# Tuning a minibinder against the Sigma D regulator

The target is the Sigma D regulator from the Alteromonas/Salinimonas group, possibly one domain of it: MLNKLEQLQDKWGGHSATIDHWLQARQQLLIQYCELIGLRQTAPCLPEQHQVTQFCNLLMDYLSAGHFEVYDILVSDDNRGTALKHDVYPQLARITDEALSFNDAFATELQVADSSRFDQQLAALGETLEDRFALEDRLINHMLEQHGAQSIQQAQQAKTD

The starting design is a 79-residue minibinder: MSRFLEYYSREQLERFERRFFERQLQKFEEALERGEPPERLWEIERQGFRVYLIFQAFGLDSAHEVKRRFFDRVLERDA

The two are predicted to dock like this:
């Protein structure tokens, strides 16, 4: 299993780097989300504006990398890939709109009167991100299945020669 | 190129484009202030130009001020 993943990474070198950077952005986004949630659970006041702005910036960067650099790499140009796009992309677009609304509300200004609204929308965003990651993981699994199937076919052809 | 934009309303696309270029301009200016390597600056510029072309091909006519500011800032660095 590790050897197959390492072989895929070597074969897809340029795309592998793009996907790795994108997944690193996902990890950083989750770390920042957890820090914000933890501060809200332990502090009686709103987080500082720069903490919320940093999170919103990571969120924007993650959304942009997925939409404009990664998703089309993950999905093949065949009937399976087209069907997956039709199932997944509308849901990703809806979820992206929810994330952009969070950024519009909080990225530049967070008021004391917004405490309850911020907490509610931050919690809702966490659920939204989990849904997004599950959809994106379906795209990732599609790519891994495509590549794994190709490697098995090539190994089988070599055996019959 | 990208078929994702077909799933958005026009209002959603205009918001996405504005936020994207506001963020790209911010990233470019911060990278310059920190003295980051030219490769990082080229990456930010390339992503901005690629996304500009994607939205332009989709027929979106919005976010003119922030797009102009981003590309003007990039051209200042190249001069």
């Amino acid at each position: 299993m590790l050897n197959k993943l390492e072989q895929l990474q070597d074969k897809w070198g340029g795309h592998s780097a793009t996907i790795d950077h994108w997944l690193q952005a996902r990890q950083q986004l989750l770390i920042q989300y957890c820090e914000l949630i933890g501060l809200r659970q332990t502090a009686p006041c709103l987080p500082e504006q720069h903490q919320v702005t940093q999170f919103c910036n990571l969120l924007m960067d993650y959304l942009s990398a997925g939409h404009f650099e990664v998703y089309d790499i993950l999905v093949s140009d065949d009937n399976r890939g087209t069907a997956l796009k039709h199932d997944v992309y509308p849901q990703l677009a809806r979820i992206t709109d929810e994330a952009l609304s969070f950024n519009d509300a909080f990225a530049t200004e967070l008021q004391v009167a917004d405490s309850s609204r911020f907490d509610q929308q931050l919690a809702a965003l966490g659920e939204t991100l989990e849904d997004r990651f599950a959809l994106e993981d379906r795209l990732i699994n599609h790519m891994l299945e495509q590549h794994g199937a190709q490697s098995i076919q090539q190994a089988q052809q070599a055996k019959t020669d | 190129m990208s078929r994702f934009l077909e799933y958005y309303s026009r209002e959603q696309l205009e918001r996405f484009e504005r936020r994207f270029f506001e963020r790209q301009l911010q990233k470019f200016e911060e990278a310059l202030e920190r003295g980051e390597p030219p490769e990082r600056l080229w990456e930010i510029e390339r992503q901005g130009f690629r996304v500009y072309l994607i939205f332009q091909a989709f027929g979106l006519d919005s976010a003119h001020e922030v797009k102009r500011r981003f590309f003007d800032r990039v051209l200042e660095r190249d001069a």

The site is mostly helical. It has nonpolar target residues such as Met60, Phe68, Tyr89 and Leu100, along with the acids Asp61, Glu69, Asp97 and Asp104. All structures and binding outcomes here are computed, and none is measured. Each step makes replacements in the binder and is compared with the working design, the best one so far.

## 1. I54L

Ile54, in the binder's third helix, rests against target Phe68. With leucine, predicted binding is about the same, and the starting design stays. Leu54 only grazes the ring, so close contact here may matter little.

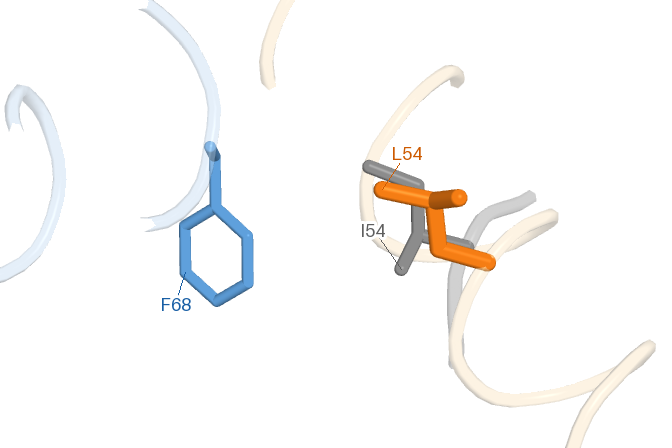
I54L beside target Phe68, with the old side chain gray, the new one orange and the target blue. Each close-up shows one of several predicted models, with close polar atoms joined by dashes; only those that persist from model to model count as bonds in the text.

## 2. Y7T+Q12Y

Tyr7 in the first helix lies on target Tyr89 and Pro90, while Gln12 in the second hydrogen-bonds to target Asp97. The variant is a far poorer predicted binder and is dropped. It has no reliable pose to inspect, though losing an aromatic surface or crowding Asp97 could each be responsible.

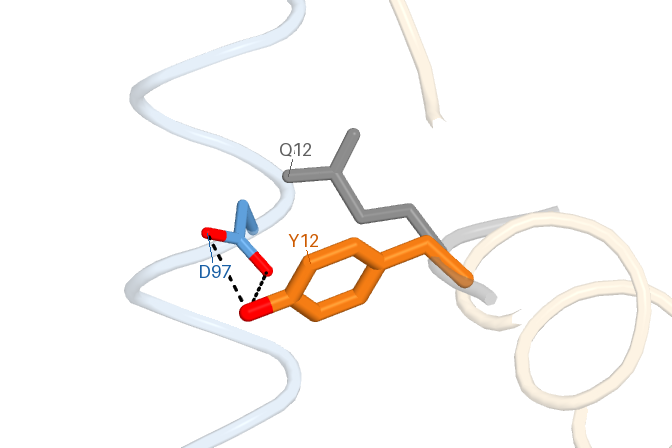
Q12Y with target Asp97.

## 3. F20L+Q47N

Phe20 in the second helix touches target Ser64, and Gln47 in the third hydrogen-bonds to target Glu69. Together the replacements give a much poorer predicted binder, and neither is kept. Leu20 reaches target Met60, Ser64 and Phe68, but the shorter Asn47 makes no consistent contact. The lost hydrogen bond may contribute, although the two effects cannot be separated.

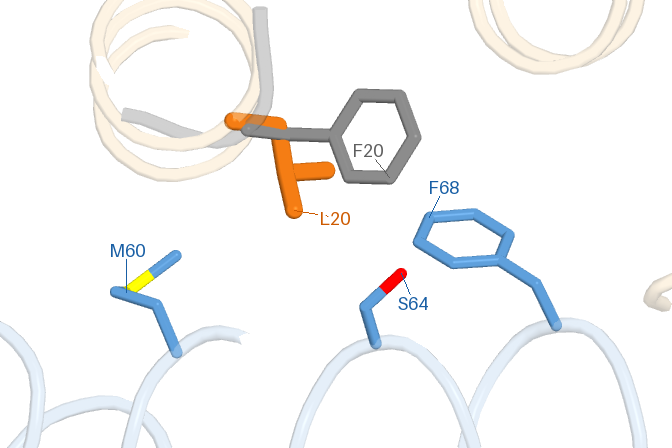
F20L with target Met60, Ser64 and Phe68.

## 4. S2Y

Ser2, near the binder's N-terminus, brushes target His67 and Asp72. Tyrosine leaves predicted binding essentially level, so serine stays. Tyr2 hydrogen-bonds to the backbone of target Phe68, but a bond at a probably flexible chain end may be worth little.

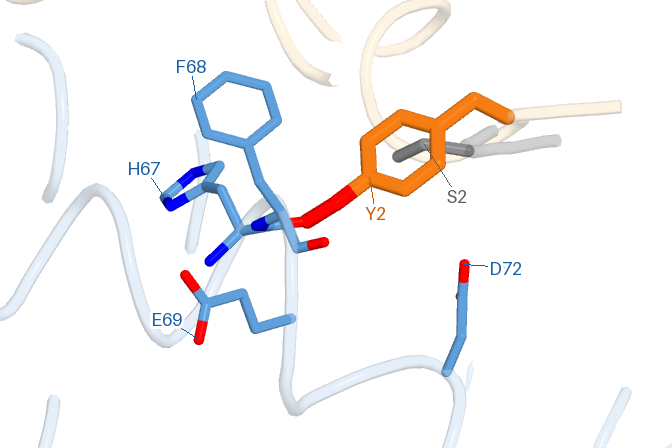
S2Y near target His67, Phe68, Glu69 and Asp72.

## 5. R23V

Arg23, in the second helix, lies along target Asn57, Met60 and Asp61 and forms a salt bridge with the last. The valine version is a poorer predicted binder and is set aside. Val23 still touches Asn57 and Met60, but it cannot pair with the acid, which likely explains the decline.

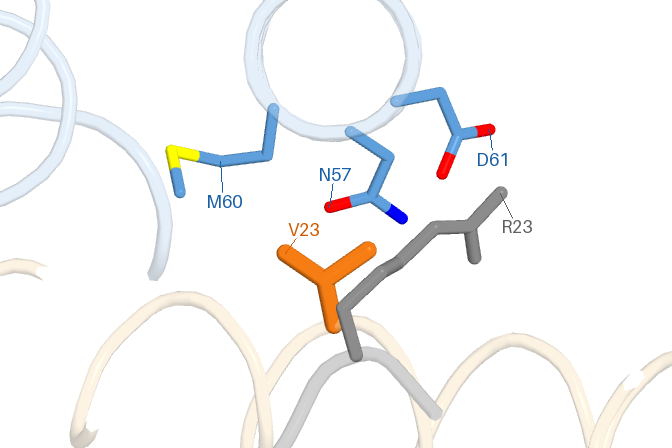
R23V with target Asn57, Met60 and Asp61.

## 6. Y7L+F20V

Tyr7 covers target Tyr89 and Pro90, and Phe20 meets target Ser64. This pair makes a poorer predicted binder and is not adopted. Leu7 keeps both partners and adds target Ala93, while Val20 hardly reaches the surface. Binder Tyr8 loses its hydrogen bonds to target His67 and Thr96, so the cost may partly come from disturbing a neighbor.

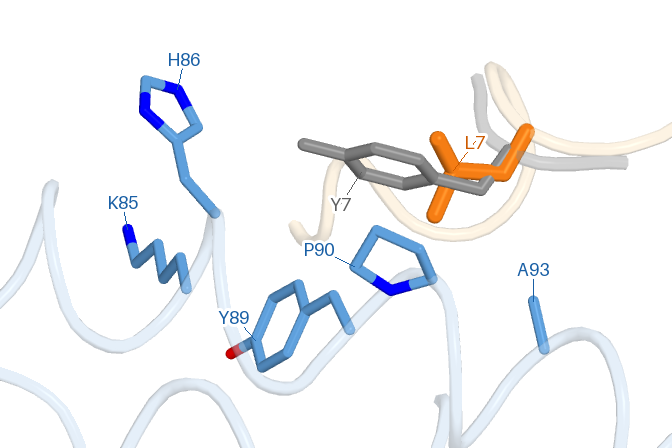
Y7L among target Lys85, His86, Tyr89, Pro90 and Ala93.

## 7. R19L+F20V

Arg19, in the second helix, touches target Met60, forms a salt bridge with Asp104 and hydrogen-bonds to the Asn103 backbone. Next to it, Phe20 contacts target Ser64. The result is a better predicted binder and becomes the working design.

Leu19 sits against target Met60, Leu100 and Asp104, while Val20 makes only glancing contact. Covering the nonpolar Met60 and Leu100 plausibly helps, as might less bulk at position 20, but neither replacement is tested alone.

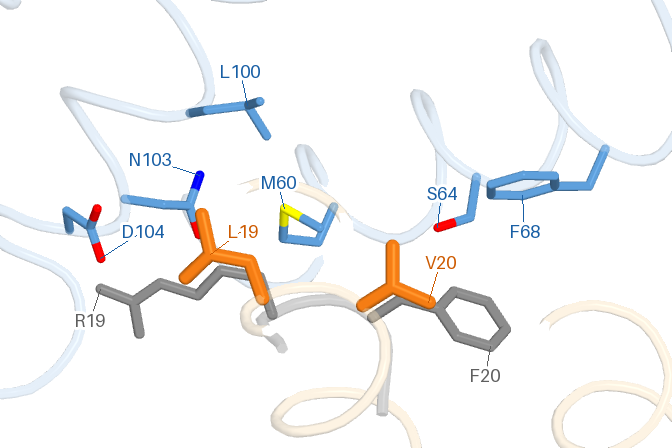
R19L+F20V with target Met60, Ser64, Phe68, Leu100, Asn103 and Asp104.

## 8. L19K+R23N

Leu19 contacts target Met60, Leu100 and Asp104, and Arg23 still pairs with target Asp61. Replacing both yields a far poorer predicted binder, which is discarded. No dependable pose emerges, but asparagine is short and neutral and could not preserve that salt bridge.

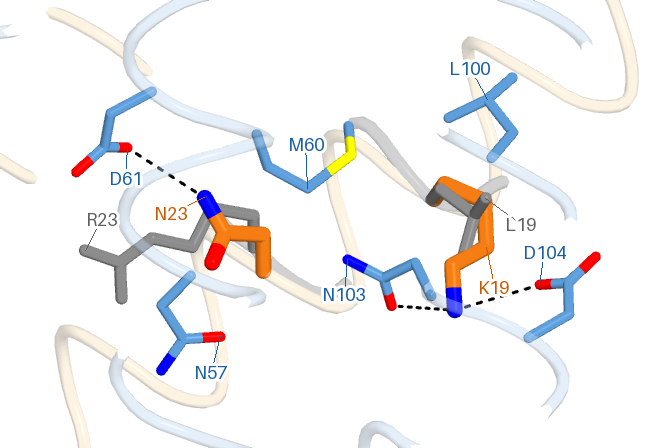
L19K+R23N near target Asn57, Met60, Asp61, Leu100 and Asp104.

## 9. L19K

Now only Leu19 changes, over the same Met60, Leu100 and Asp104 patch of the target. Predicted binding is roughly unchanged, and leucine remains. The lysine keeps those contacts, probably through its hydrocarbon stem, and forms a salt bridge with Asp104 as binder Arg18 loses its own. Since lysine alone is tolerated, R23N looks like the main problem in step 8.

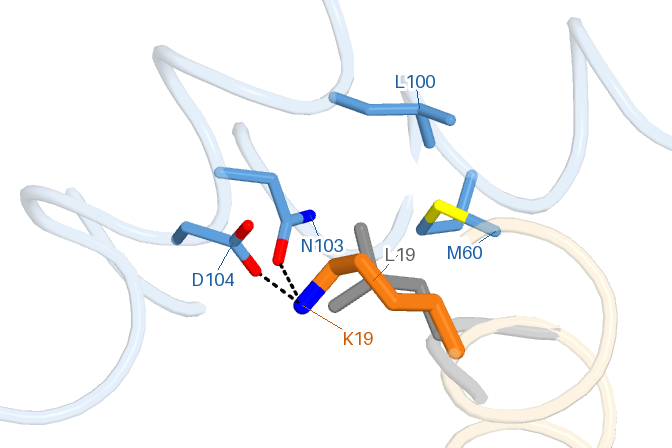
L19K with target Met60, Leu100, Asn103 and Asp104.

## 10. F4R+Y7F

In the first helix, Phe4 nestles among target His67, Tyr71, Tyr89 and Leu92, and Tyr7 leans on Tyr89 and Pro90. The double replacement is a much poorer predicted binder and goes no further. Its pose is too uncertain to read. A charge in this largely nonpolar patch is a plausible cause, though the missing tyrosine hydroxyl could also matter.

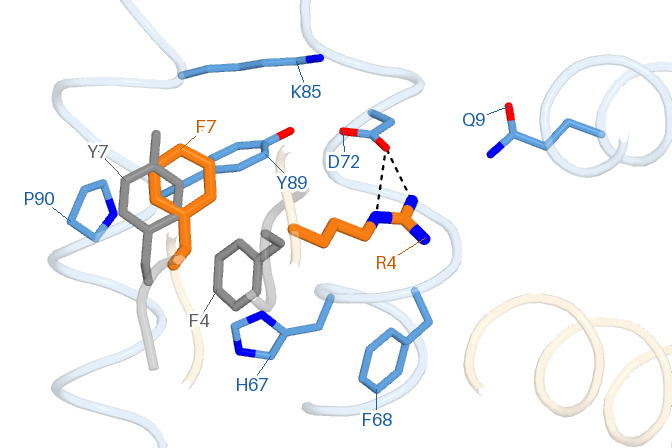
F4R+Y7F near target His67, Phe68, Asp72, Lys85, Tyr89 and Pro90.

## 11. R18T

Arg18, in the second helix, forms a salt bridge with target Asp104. Threonine makes this a far poorer predicted binder, so arginine stays. Thr18 has no lasting contact with the target. The bridge also disappears in step 9, but there Lys19 supplies another, which suggests that the uncompensated loss is what hurts.

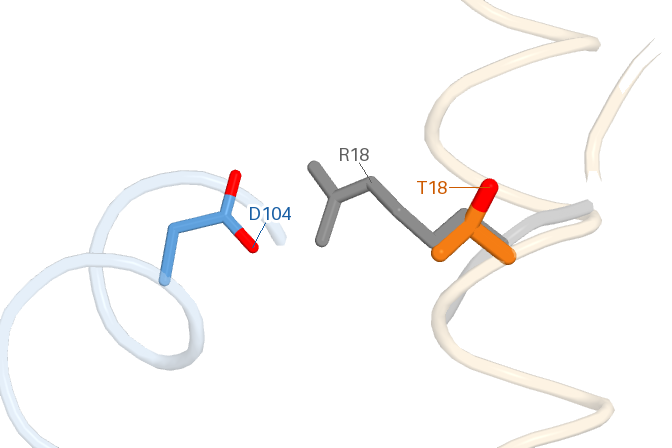
R18T with target Asp104.

## 12. R3E+F4W

Arg3 in the first helix has no stable target partner, while Phe4 contacts target His67, Tyr71, Tyr89 and Leu92. This variant is a far better predicted binder and takes over as the working design.

Glu3 forms a salt bridge with target Lys85, replacing a like charge with an opposite one. Trp4 lies against target His67, Phe68 and Tyr89 and hydrogen-bonds to the His67 backbone, something a phenyl ring cannot do. Both changes make chemical sense, and their shares of the gain are unknown.

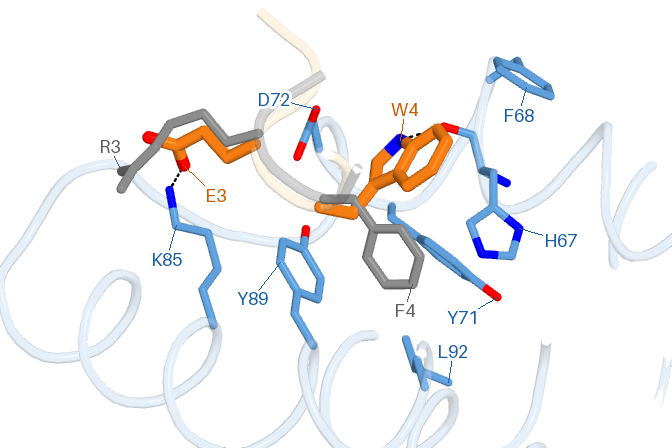
R3E+F4W with target His67, Phe68, Tyr71, Lys85, Tyr89 and Leu92.

## 13. Y7F+Q12R

Tyr7 now hydrogen-bonds to target His86 as well as touching Tyr89 and Pro90. Gln12 contacts target Asp97 and hydrogen-bonds to the Ala93 backbone. Changing both produces a much poorer predicted binder, and the working design stands.

Phe7 keeps the packing and Arg12 gains a salt bridge with Asp97, but both hydrogen bonds vanish, as does the bridge from binder Arg18 to target Asp104. The new ion pair apparently cannot offset these losses.

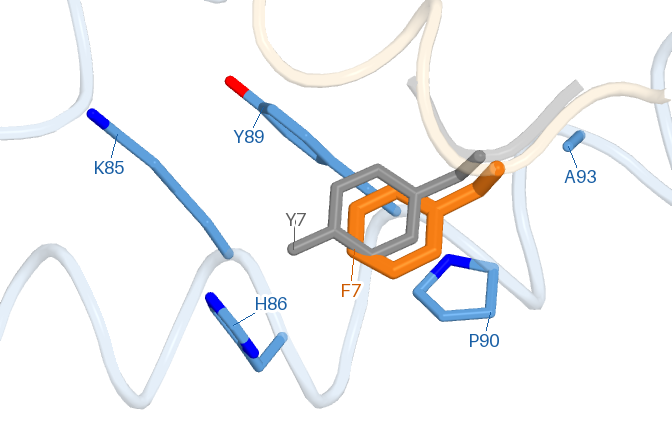
Y7F among target Lys85, His86, Tyr89, Pro90 and Ala93.

## 14. Q47F

By this point Gln47 only skims target Glu69. With phenylalanine the design is a better predicted binder, and the replacement is carried forward. Phe47 settles against target Ser64, Phe68 and Glu69. The ring probably helps by turning a marginal polar contact into broader packing around Phe68.

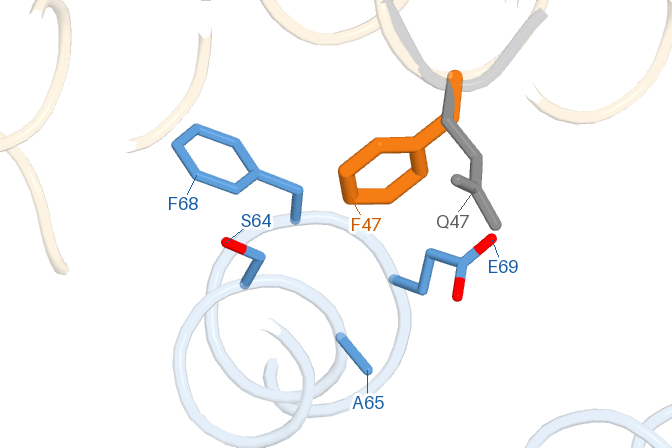
Q47F with target Ser64, Ala65, Phe68 and Glu69.

## 15. V51W

Val51, one helical turn along, also touches target Phe68. The tryptophan variant is a far poorer predicted binder and is rejected. Trp51 still meets Phe68, but the binder shifts, breaking the hydrogen bonds from its Trp4 to the target's His67 backbone and from its Ser2 backbone to target Asp72. The indole seems too large for this space.

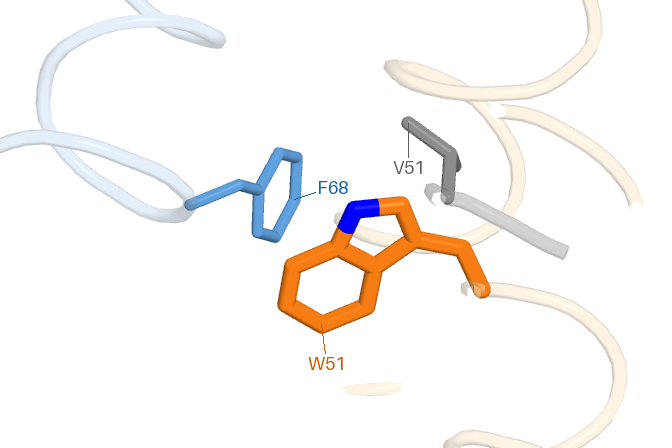
V51W with target Phe68.

## 16. V20R

Val20 lies just within reach of target Met60, Ser64 and Phe68. Arginine gives a much poorer predicted binder, so valine is retained. Without a trustworthy pose the cause is uncertain, but a long, charged side chain may be hard to bury here.

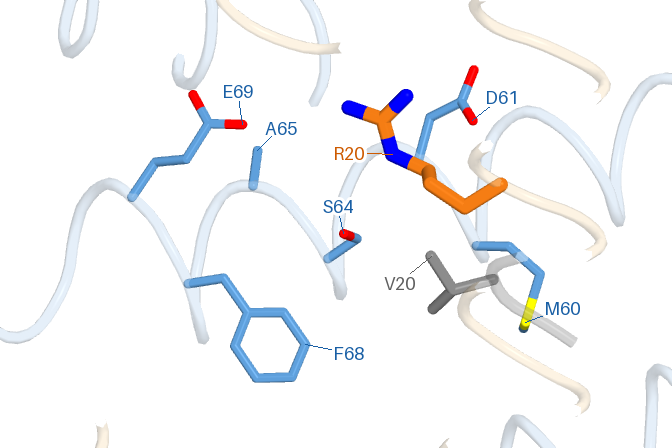
V20R near target Met60, Asp61, Ser64, Phe68 and Glu69.

## What this target wants from a binder

The best design comes from step 14. It carries R3E+F4W+R19L+F20V+Q47F and is a far better predicted binder than the start, with a confidently modelled interface.

Its sequence is: MSEWLEYYSREQLERFERLVFERQLQKFEEALERGEPPERLWEIERFGFRVYLIFQAFGLDSAHEVKRRFFDRVLERDA

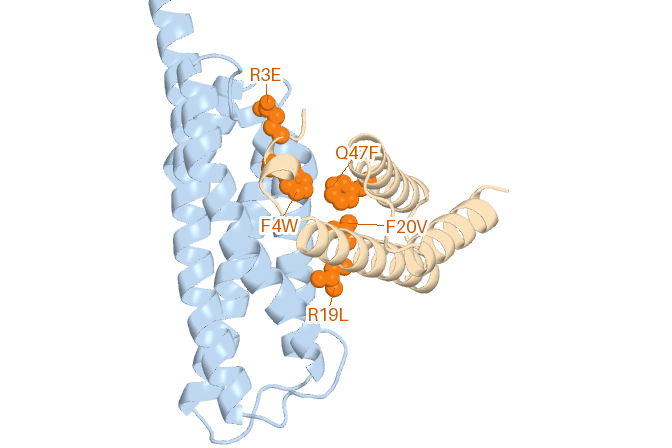
The final complex, with the target pale blue, the binder pale orange and the side chains that differ from the start as orange spheres.

The predictions favor a nonpolar center around target Phe68, built from binder Trp4, Phe16, Phe47, Val51, Ile54 and Phe55. An aromatic ring helps at position 47, while position 51 appears to need something compact. Binder position 19 accepts leucine or lysine over target Met60 and Leu100, and valine serves at position 20.

Around that center, they favor matched charges: binder Arg18 against target Asp104, Arg23 against Asp61 and, with less certainty, Glu3 against Lys85. Binder Arg15 and Lys27 also pair with Asp104 and Asp61, though neither is tested. Binder Tyr7, Tyr8 and Gln12 combine packing with hydrogen bonds along the target helix that bears His86 and Ala93. Every variant altering Tyr7 or Gln12 fares worse, but always with a second replacement present.

The predictions argue against short neutral residues at binder positions 18 and 23, tryptophan at 51, and arginine at 20 and possibly 4. A new hydrogen bond or salt bridge does not by itself ensure better predicted binding, so check which existing contacts it displaces.